# Recognizing a Mixed Nonpolar and Charged Surface on a Gamma Carbonic Anhydrase Family Protein

A surface that mixes hydrocarbon, exposed backbone and charge poses a problem of compensation: whatever a partner covers loses its water, and each buried polar group needs something in return. The site considered here, on a bacterial gamma carbonic anhydrase family protein, presents all three across strands, loops and an adjoining helix. Its partner is a helical minibinder of 66 residues.

Target sequence: MDYEIDGQRPQVDDEAFVAPTAALVADVRVGPGASVWFGAVARGDGDTITLGARSNLQDNAVIHADPGFPATIGQDVTIGHGAIVHGCTIGDRVLVGMGAAVMNGAVVGEDTLIGAGTLISEGVQIPPRSLVVGVPGKVRRELTDDEVAKIAGNAARYVERGVQYRAGVRIVERG

Starting binder: GYTGEANRAAAEHRSGELSDEDFVDTLIFLISIEEDAAARSHYIELVLKYAKDEEMKQHLREFRRR

Computed backbone of the complex, before any changes:
Amino acid sequence: MDYEIDGQRPQVDDEAFVAPTAALVADVRVGPGASVWFGAVARGDGDTITLGARSNLQDNAVIHADPGFPATIGQDVTIGHGAIVHGCTIGDRVLVGMGAAVMNGAVVGEDTLIGAGTLISEGVQIPPRSLVVGVPGKVRRELTDDEVAKIAGNAARYVERGVQYRAGVRIVERG
Amino acid sequence: GYTGEANRAAAEHRSGELSDEDFVDTLIFLISIEEDAAARSHYIELVLKYAKDEEMKQHLREFRRR
Repeated sequence: MDYEIDGQRPQVDDEAFVAPTAALVADVRVGPGASVWFGAVARGDGDTITLGARSNLQDNAVIHADPGFPATIGQDVTIGHGAIVHGCTIGDRVLVGMGAAVMNGAVVGEDTLIGAGTLISEGVQIPPRSLVVGVPGKVRRELTDDEVAKIAGNAARYVERGVQYRAGVRIVERG
Repeated sequence: GYTGEANRAAAEHRSGELSDEDFVDTLIFLISIEEDAAARSHYIELVLKYAKDEEMKQHLREFRRR
């Protein structure tokens, strides 16, 4: 569902998929081929949220932006189930693992994997091509070319899944 | 799935080509991208066996229950 407040409403590309139970509030911009899944919330009432082309915001994941901290997600990004992306910059071809959190002012370089359950603290700068794990998150090593390709492949699979769901998903009444 | 990648990493770990830490880091990568719940649970079990970071291990135990 798209929600308007204070004269601001989401701008969703015609080719994007937004699940019926997802909530987009205020200044949220969803790019071509992007997808927003069941129970996900993007609330851009404090600052702009941008979900770049072919990026996915999975089930129950959350994007929020505090004033002065826009949330800018690049292209071909995966934001895993139950992840929190809060007022930060995510480069292209990043995978934010399920249950991870990326906090205000953090910058995650392109071609990076944030491991499941990892916490990226406020203002932290992550170099491109990083494997980041832990609470708090630490760069463990660089990703291999094959690992970078797998991240891109995952985003591509979600583009295909978004097309499938956009065309075929229906609300079914129980009784 | 990524079971092939996990098996290769396990073989490299058994041979001594991967340290415990490198094996665990590779498994964390696979956990983060794997869609098959059974495979993901298996990777978590391997991380719990070889990882030394208790906070990370406790966090992953919670994911396994989902």

All structures and outcomes here are computed predictions, with no laboratory measurement behind them. Each trial is compared with the parent sequence, meaning the best design up to that point. Residues numbered up to 66 refer to the binder, and all higher numbers to the target.

## Trial 1: Ile33Met

Ile33, on the binder's second helix, rests against target residues Leu95, Lys150 and Asn154. Relative to the parent sequence, Ile33Met is predicted to bind more strongly. Methionine keeps Leu95 and Lys150 and exchanges Asn154 for Leu113 and Ile151, suggesting that its longer, unbranched chain reaches further into the nonpolar patch. The mutation is carried forward.

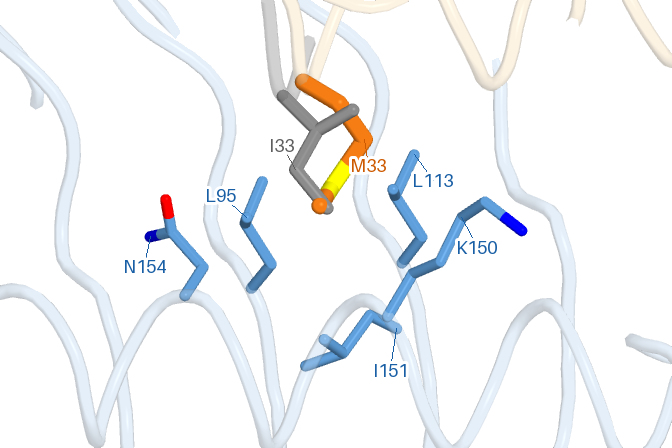
Ile33Met, with the old side chain gray, the new one orange, and target Leu95, Leu113, Lys150, Ile151 and Asn154 blue. Here and below, any dashes link polar atoms that lie close in one sampled model; a bond that most other predictions lack is treated as absent in the text.

## Trial 2: Met33Ile/Ala51Ser/His59Phe

Met33 reverts to isoleucine, and the noncontacting loop residue Ala51 becomes serine. Phenylalanine replaces His59, which lies against Gly117 and Gly134 from the fourth helix and hydrogen-bonds to the Ala116 backbone. The variant shows a computed loss in affinity. Ile33 gives up Leu113 and Ile151, and Phe59 lacks the hydrogen bond; either could contribute.

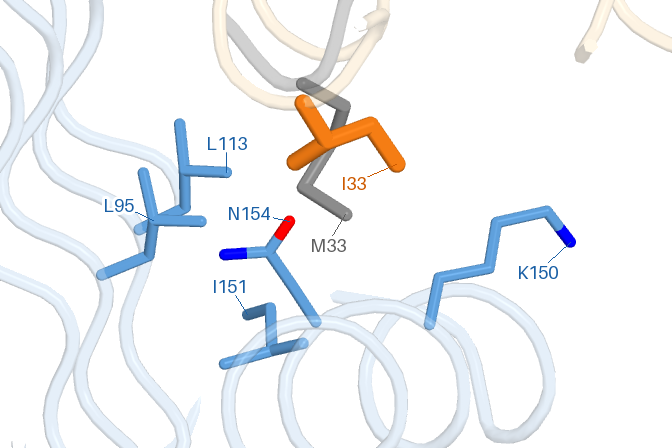
Met33Ile beside target Leu95, Leu113 and Ile151.

## Trial 3: Asp25Gln/Phe29Tyr/His59Tyr

On the second helix, Asp25 pairs with Arg140 and Arg141, while Phe29 sits among Leu113, Leu143, Glu147, Lys150 and Ile151. Mutating both along with the backbone-binding His59 likely disfavors complex formation severely. No reliable arrangement of the partners emerges, so contacts cannot explain the result.

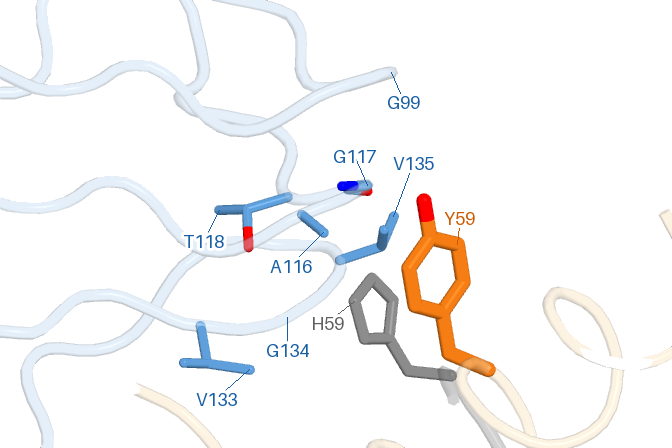
His59Tyr, laid onto the parent pose, near target Ala116, Gly117 and Gly134.

## Trial 4: Val24Leu/Met33Glu

Val24, also on the second helix, grazes Arg140, and Met33 occupies the nonpolar patch. Against the parent sequence, the double mutant is predicted to be far weaker. Leu24 remains marginal, while Glu33 leaves the patch for a salt bridge with Arg157. The ion pair probably cannot repay the lost hydrophobic burial, although neither mutation is tested alone.

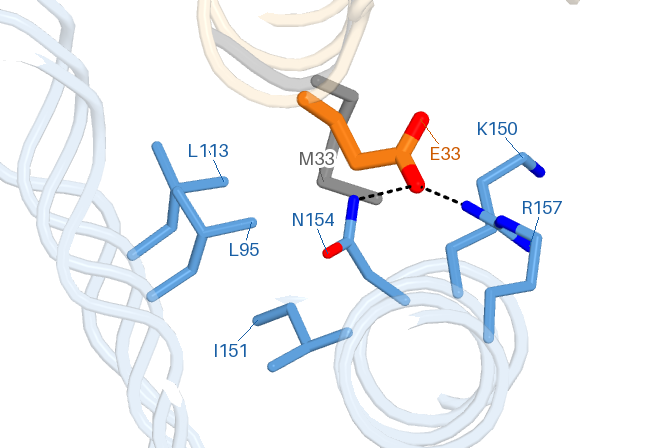
Met33Glu with target Leu95, Leu113, Ile151 and Arg157.

## Trial 5: His59Phe

His59, the partner of the Ala116 backbone, now changes by itself. Evaluated against the target, His59Phe gives a modelled loss in affinity. The phenyl ring meets Gly117, Thr118 and Val135 but has no hydrogen-bonding nitrogen. Aromatic contact apparently does not replace the polar interaction of the imidazole.

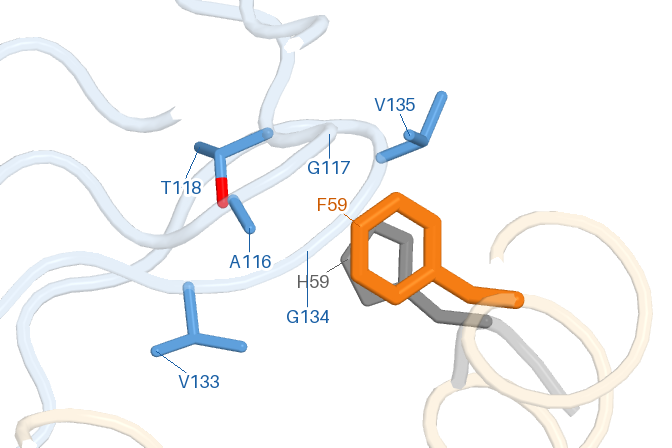
His59Phe near target Ala116, Gly117, Thr118 and Val135.

## Trial 6: Asp25Trp/Thr26Trp/Ile28Gln

Along the second helix, Asp25 holds the arginine pair, Thr26 brushes Arg141, and Ile28 leans on Val133 and Arg140. The triple mutation likely disfavors association by a wide margin. The binder shifts, with Trp25 spreading onto much of the surface used by Phe29, Trp26 meeting Lys150, and Gln28 making only faint contact. Phe29 loses Leu143 and Glu147, so crowding may compound the loss of the aspartate's charge.

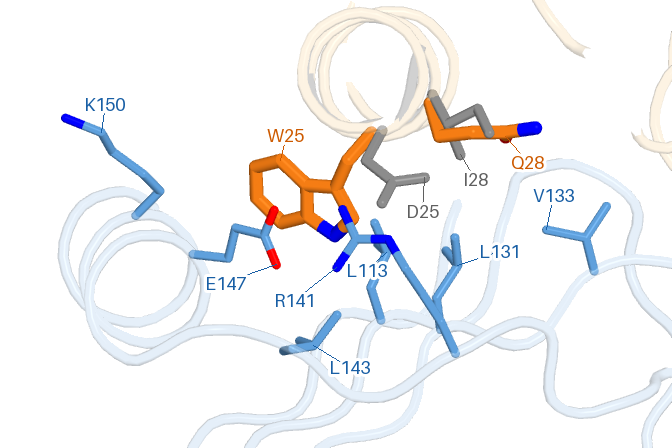
Asp25Trp and Ile28Gln, with the old binder laid onto the new pose, near target Leu113, Val133 and Arg141.

## Trial 7: Phe29Tyr/Arg66Ala

Phe29 fills the hollow around Leu113, Leu143 and Ile151, while the terminal Arg66 skims Gly99 and Gly117. Predicted binding is much weaker than for the parent sequence. In a shifted pose, Tyr29 retains only Leu113 and Glu147, and Ala66 has no lasting contact. A hydroxyl that is costly to bury is a plausible cause, though the trial does not isolate it.

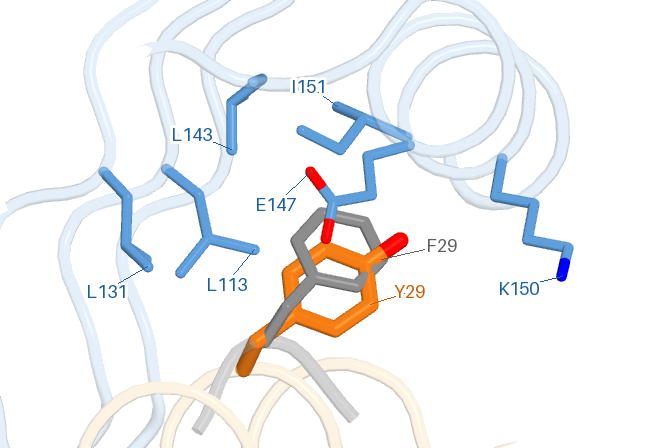
Phe29Tyr among target Leu113, Leu143, Glu147 and Ile151.

## Trial 8: Tyr2Trp/Glu55Trp/Phe63Leu

Tyr2, in the opening loop, lightly contacts Lys150 and Arg157. On the fourth helix, Glu55 pairs with Lys138, and Phe63 covers Met98 and Ala116. This variant is computed to lose affinity. Trp2 meets Lys150 and Trp55 meets Val133, Gly134 and Lys138, but these contacts seemingly fail to offset the missing salt bridge and the withdrawal of Leu63 from Met98.

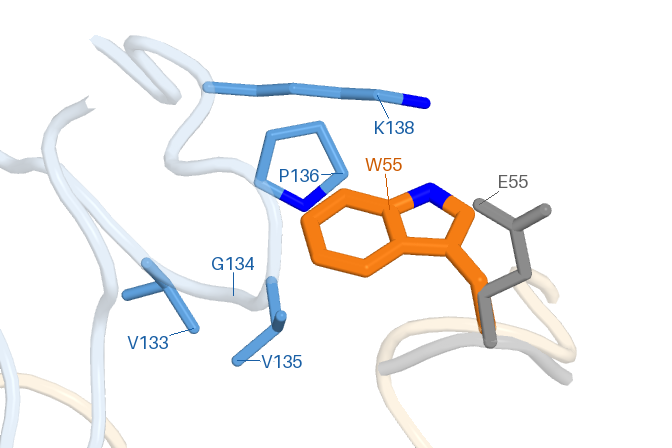
Glu55Trp beside target Val133, Gly134 and Lys138.

## Trial 9: Asp25Glu/Ile28Lys/His59Ser

The residues replaced engage the arginine pair (Asp25), Val133 and Arg140 (Ile28), and the Ala116 backbone (His59). The combination is expected to disfavor complex formation strongly. Its pose is too uncertain to interpret, although on chemical grounds a lysine near Arg140 could be repelled.

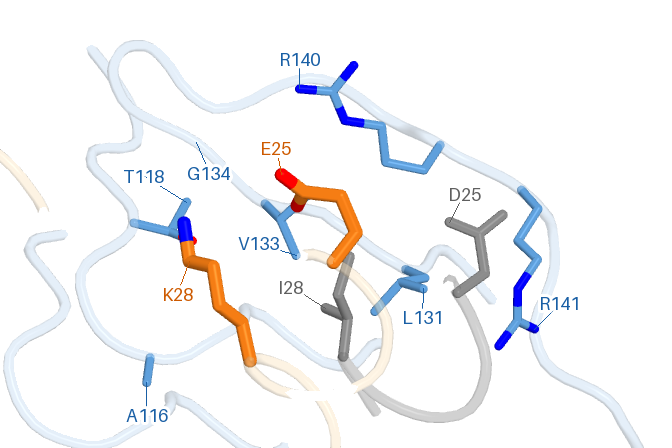
Ile28Lys and Asp25Glu with target Val133, Arg140 and Arg141.

## Trial 10: Asp25Trp/Arg40Gly

Asp25 contacts Leu131 as well as the arginines, and Arg40, on the third helix, lies against Met98. Compared with the parent sequence, the variant is modelled as weaker. Trp25 again extends toward Leu113 and Leu143 as the binder shifts, Gly40 loses contact, and Asp22 approaches the like-charged Glu147. The larger ring may unsettle the fit, though glycine could also weaken its helix.

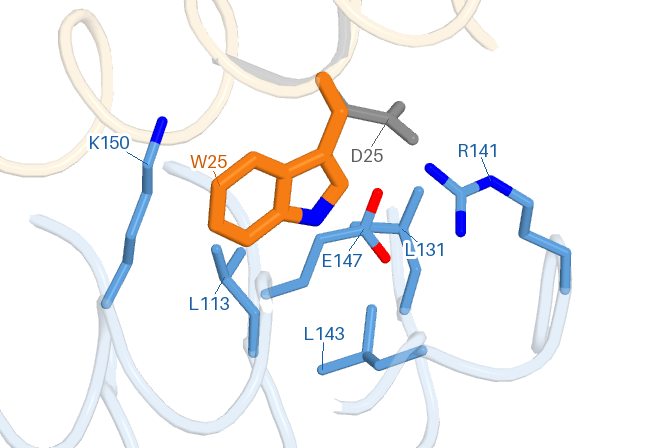
Asp25Trp, with the old binder laid onto the new pose, near target Leu113, Arg141 and Leu143.

## Trial 11: Ile31Ala/Glu34Leu

Ile31, on the second helix, just reaches Ala116, and Glu34, in the following loop, just reaches Met98. The variant shows a large predicted loss in affinity. Neither new side chain holds a contact, and His59 loses its backbone hydrogen bond. Such modest changes explain the size of the loss poorly; altered packing within the binder is one possibility.

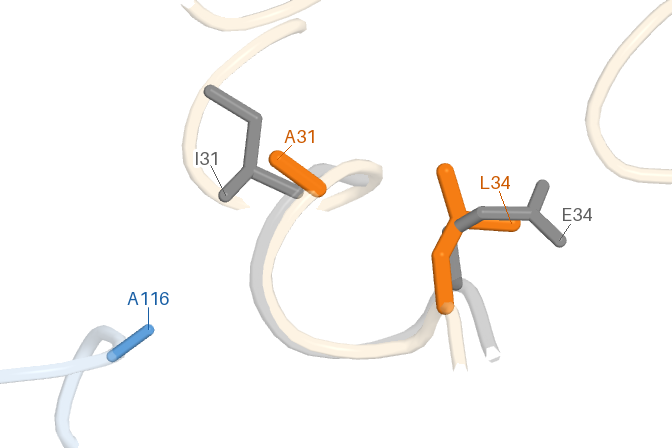
Glu34Leu and Ile31Ala with target Ala116.

## Trial 12: Ile28Leu/Glu45Asp

Ile28 rests on Val133 and Arg140, whereas Glu45, on the third helix, has no persistent target partner. Ile28Leu/Glu45Asp likely favors complex formation. Leu28 keeps the same neighbors and Asp45 gains none, so the contacts offer no explanation. Leucine's shape or greater helix propensity might help, but the credit cannot be divided. Both mutations enter the parent sequence.

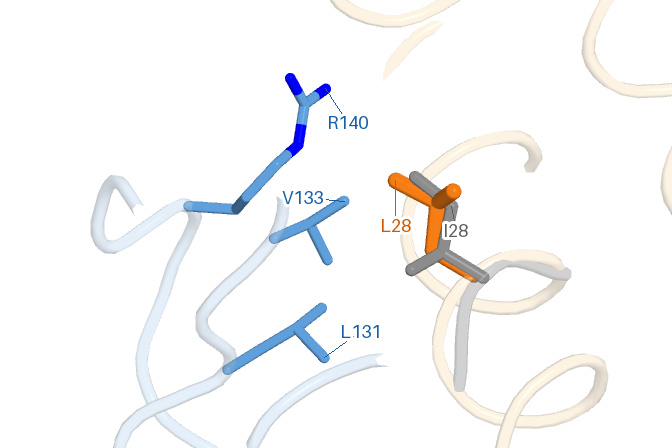
Ile28Leu beside target Leu131, Val133 and Arg140.

## Trial 13: Asp25Glu/Phe29Ser/Asp53Gln

Asp25 bridges both arginines, Phe29 fills its hollow, and the loop residue Asp53 pairs with Arg140. Set against the parent sequence, this variant is predicted to be far weaker. Glu25 preserves its salt bridges, but Ser29 offers only a hydrogen bond to Glu147, and Gln53 scarcely reaches Arg140. The vacated hollow and the lost ion pair are the likelier causes.

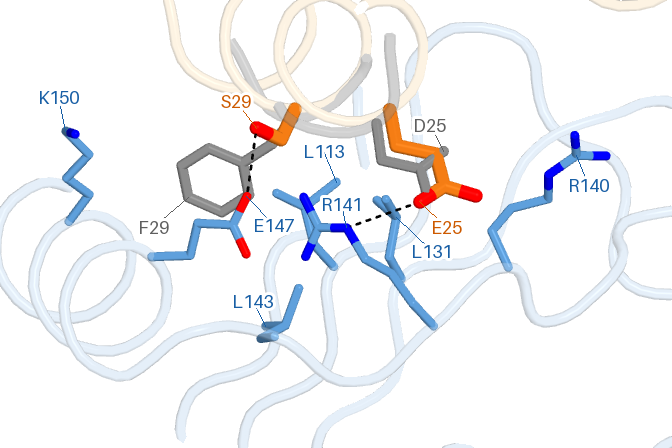
Phe29Ser and Asp25Glu with target Leu113, Arg140, Arg141 and Glu147.

## Trial 14: Asp25Tyr/Met33Tyr/Phe63Ile

Asp25 serves the arginines, Met33 the patch around Leu95, and Phe63 the loop residues Met98, Ala116 and Gly117. The computed result is a large loss in affinity. Tyr33 keeps methionine's neighbors and adds backbone hydrogen bonds, but Tyr25 forms no salt bridges and Ile63 retains only Ala116. Extra contact at one position apparently cannot rescue the set, and the bulk of Tyr33 may itself be a cost.

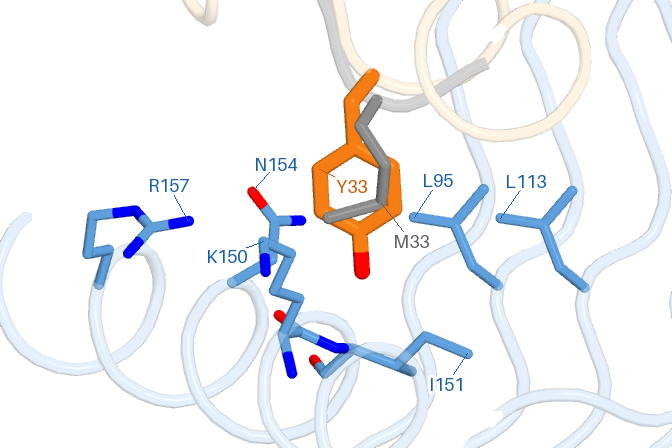
Met33Tyr among target Leu95, Lys150, Ile151 and Asn154.

## Trial 15: Glu17Lys

Glu17 lies in a loop without sustained target contact. Reversing its charge likely leaves complex formation essentially unaffected. Lys17 finds no partner either, which presumably explains the indifference. The parent sequence stays as it is.

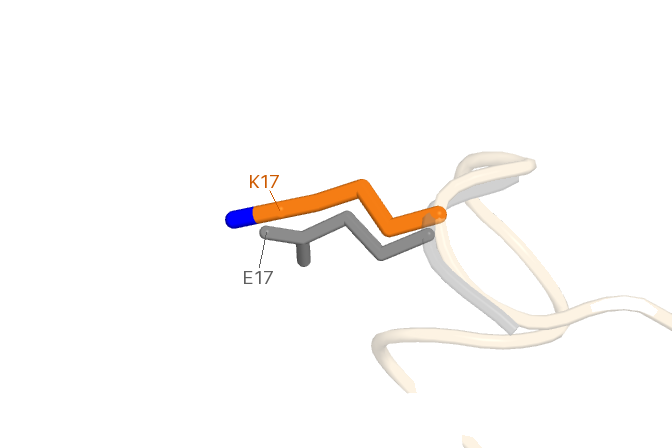
Glu17Lys, with no target residue near enough to be drawn.

## Trial 16: Phe29Gln/Ser32Tyr/Asp53Met

Phe29 occupies the hollow and Asp53 pairs with Arg140. Ser32, on the second helix, fits against Leu113 and Gly115 and hydrogen-bonds to the Ala116 backbone. Binding is expected to be much weaker than that of the parent sequence. No dependable pose is found, so a polar group at 29 and excess bulk at 32 remain only suspects.

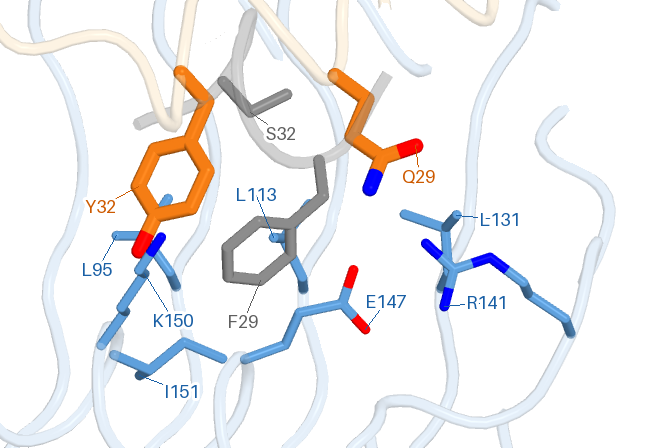
Phe29Gln and Ser32Tyr with target Leu95, Leu113 and Ile151.

## Trial 17: Glu34Trp/His59Glu/Arg66Tyr

Glu34 and Arg66 make glancing contact with Met98 and Gly99, respectively, while His59 bonds to Ala116. Together the mutations likely disfavor association greatly. Trp34 stays peripheral, Tyr66 is disengaged, and Glu59 hydrogen-bonds to the Val135 backbone instead. Leaving Ala116 may matter, as in trial 5, but the other mutations could share the cost.

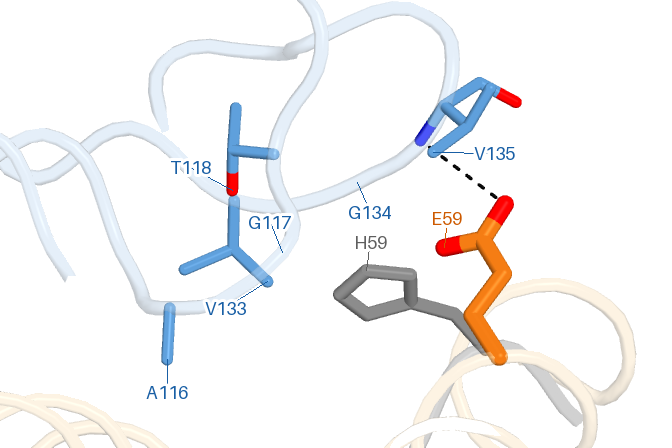
His59Glu near target Ala116, Gly134 and Val135.

## Trial 18: Glu17Lys/Tyr43Phe/Met56Ala

Glu17 and the third-helix residue Tyr43 lack steady target partners, and Met56, on the fourth helix, brushes Val133 and Arg140. The combination likely favors complex formation. Lys17 and Phe43 remain out of contact, and Ala56 only grazes Arg140. Elsewhere, His59 gains Val133 and Glu5 forms a salt bridge with Lys150. Since Glu17Lys alone is neutral, an indirect adjustment through position 43 or 56 is plausible. All three mutations are kept.

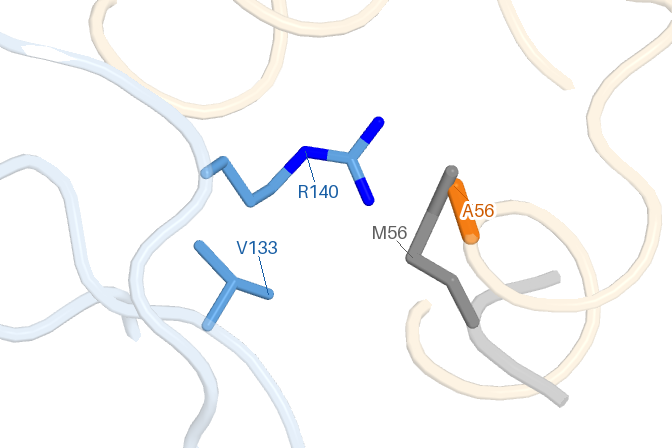
Met56Ala beside target Val133 and Arg140.

## The resulting design

The best design overall is that of trial 18, which carries Glu17Lys/Ile28Leu/Ile33Met/Tyr43Phe/Glu45Asp/Met56Ala. It is predicted to bind far better than the starting binder, with a confidently modelled interface.

Final sequence: GYTGEANRAAAEHRSGKLSDEDFVDTLLFLISMEEDAAARSHFIDLVLKYAKDEEAKQHLREFRRR

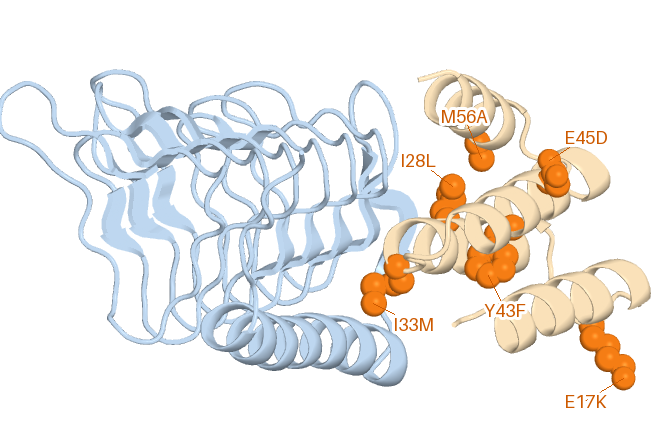
The final complex, with the target pale blue, the binder pale orange, and side chains that differ from the start as orange spheres.

## What the target asks of a binder

The predictions favor a second helix that lays nonpolar side chains across the target's strands and neighboring helix: leucine at 28 against Val133, phenylalanine at 29 among Leu113, Leu143 and Ile151, and flexible methionine at 33 reaching Leu95, Leu113 and Ile151. Phe63 and Arg40 extend the interface over Met98.

Exposed target backbone appears best served by well-placed polar groups, with the small Ser32 and the imidazole of His59 both bonding to Ala116. Around the rim, the favored design answers positive charge with carboxylates: Asp25 with Arg140 and Arg141, Asp53 with Arg140, Glu55 with Lys138, Glu35 with Arg161, and Glu5 with Lys150.

The predictions disfavor variants with aromatic bulk at 25, polar residues at 28, tyrosine or smaller polar residues at 29, glutamate at 33, aliphatic residues at 63, or any tested replacement of His59. Only the preferences for methionine over isoleucine at 33 and histidine over phenylalanine at 59 rest on single mutations; the others are inferred from combinations. On that evidence, the predictions favor matching each patch's chemistry over simply covering it with larger side chains.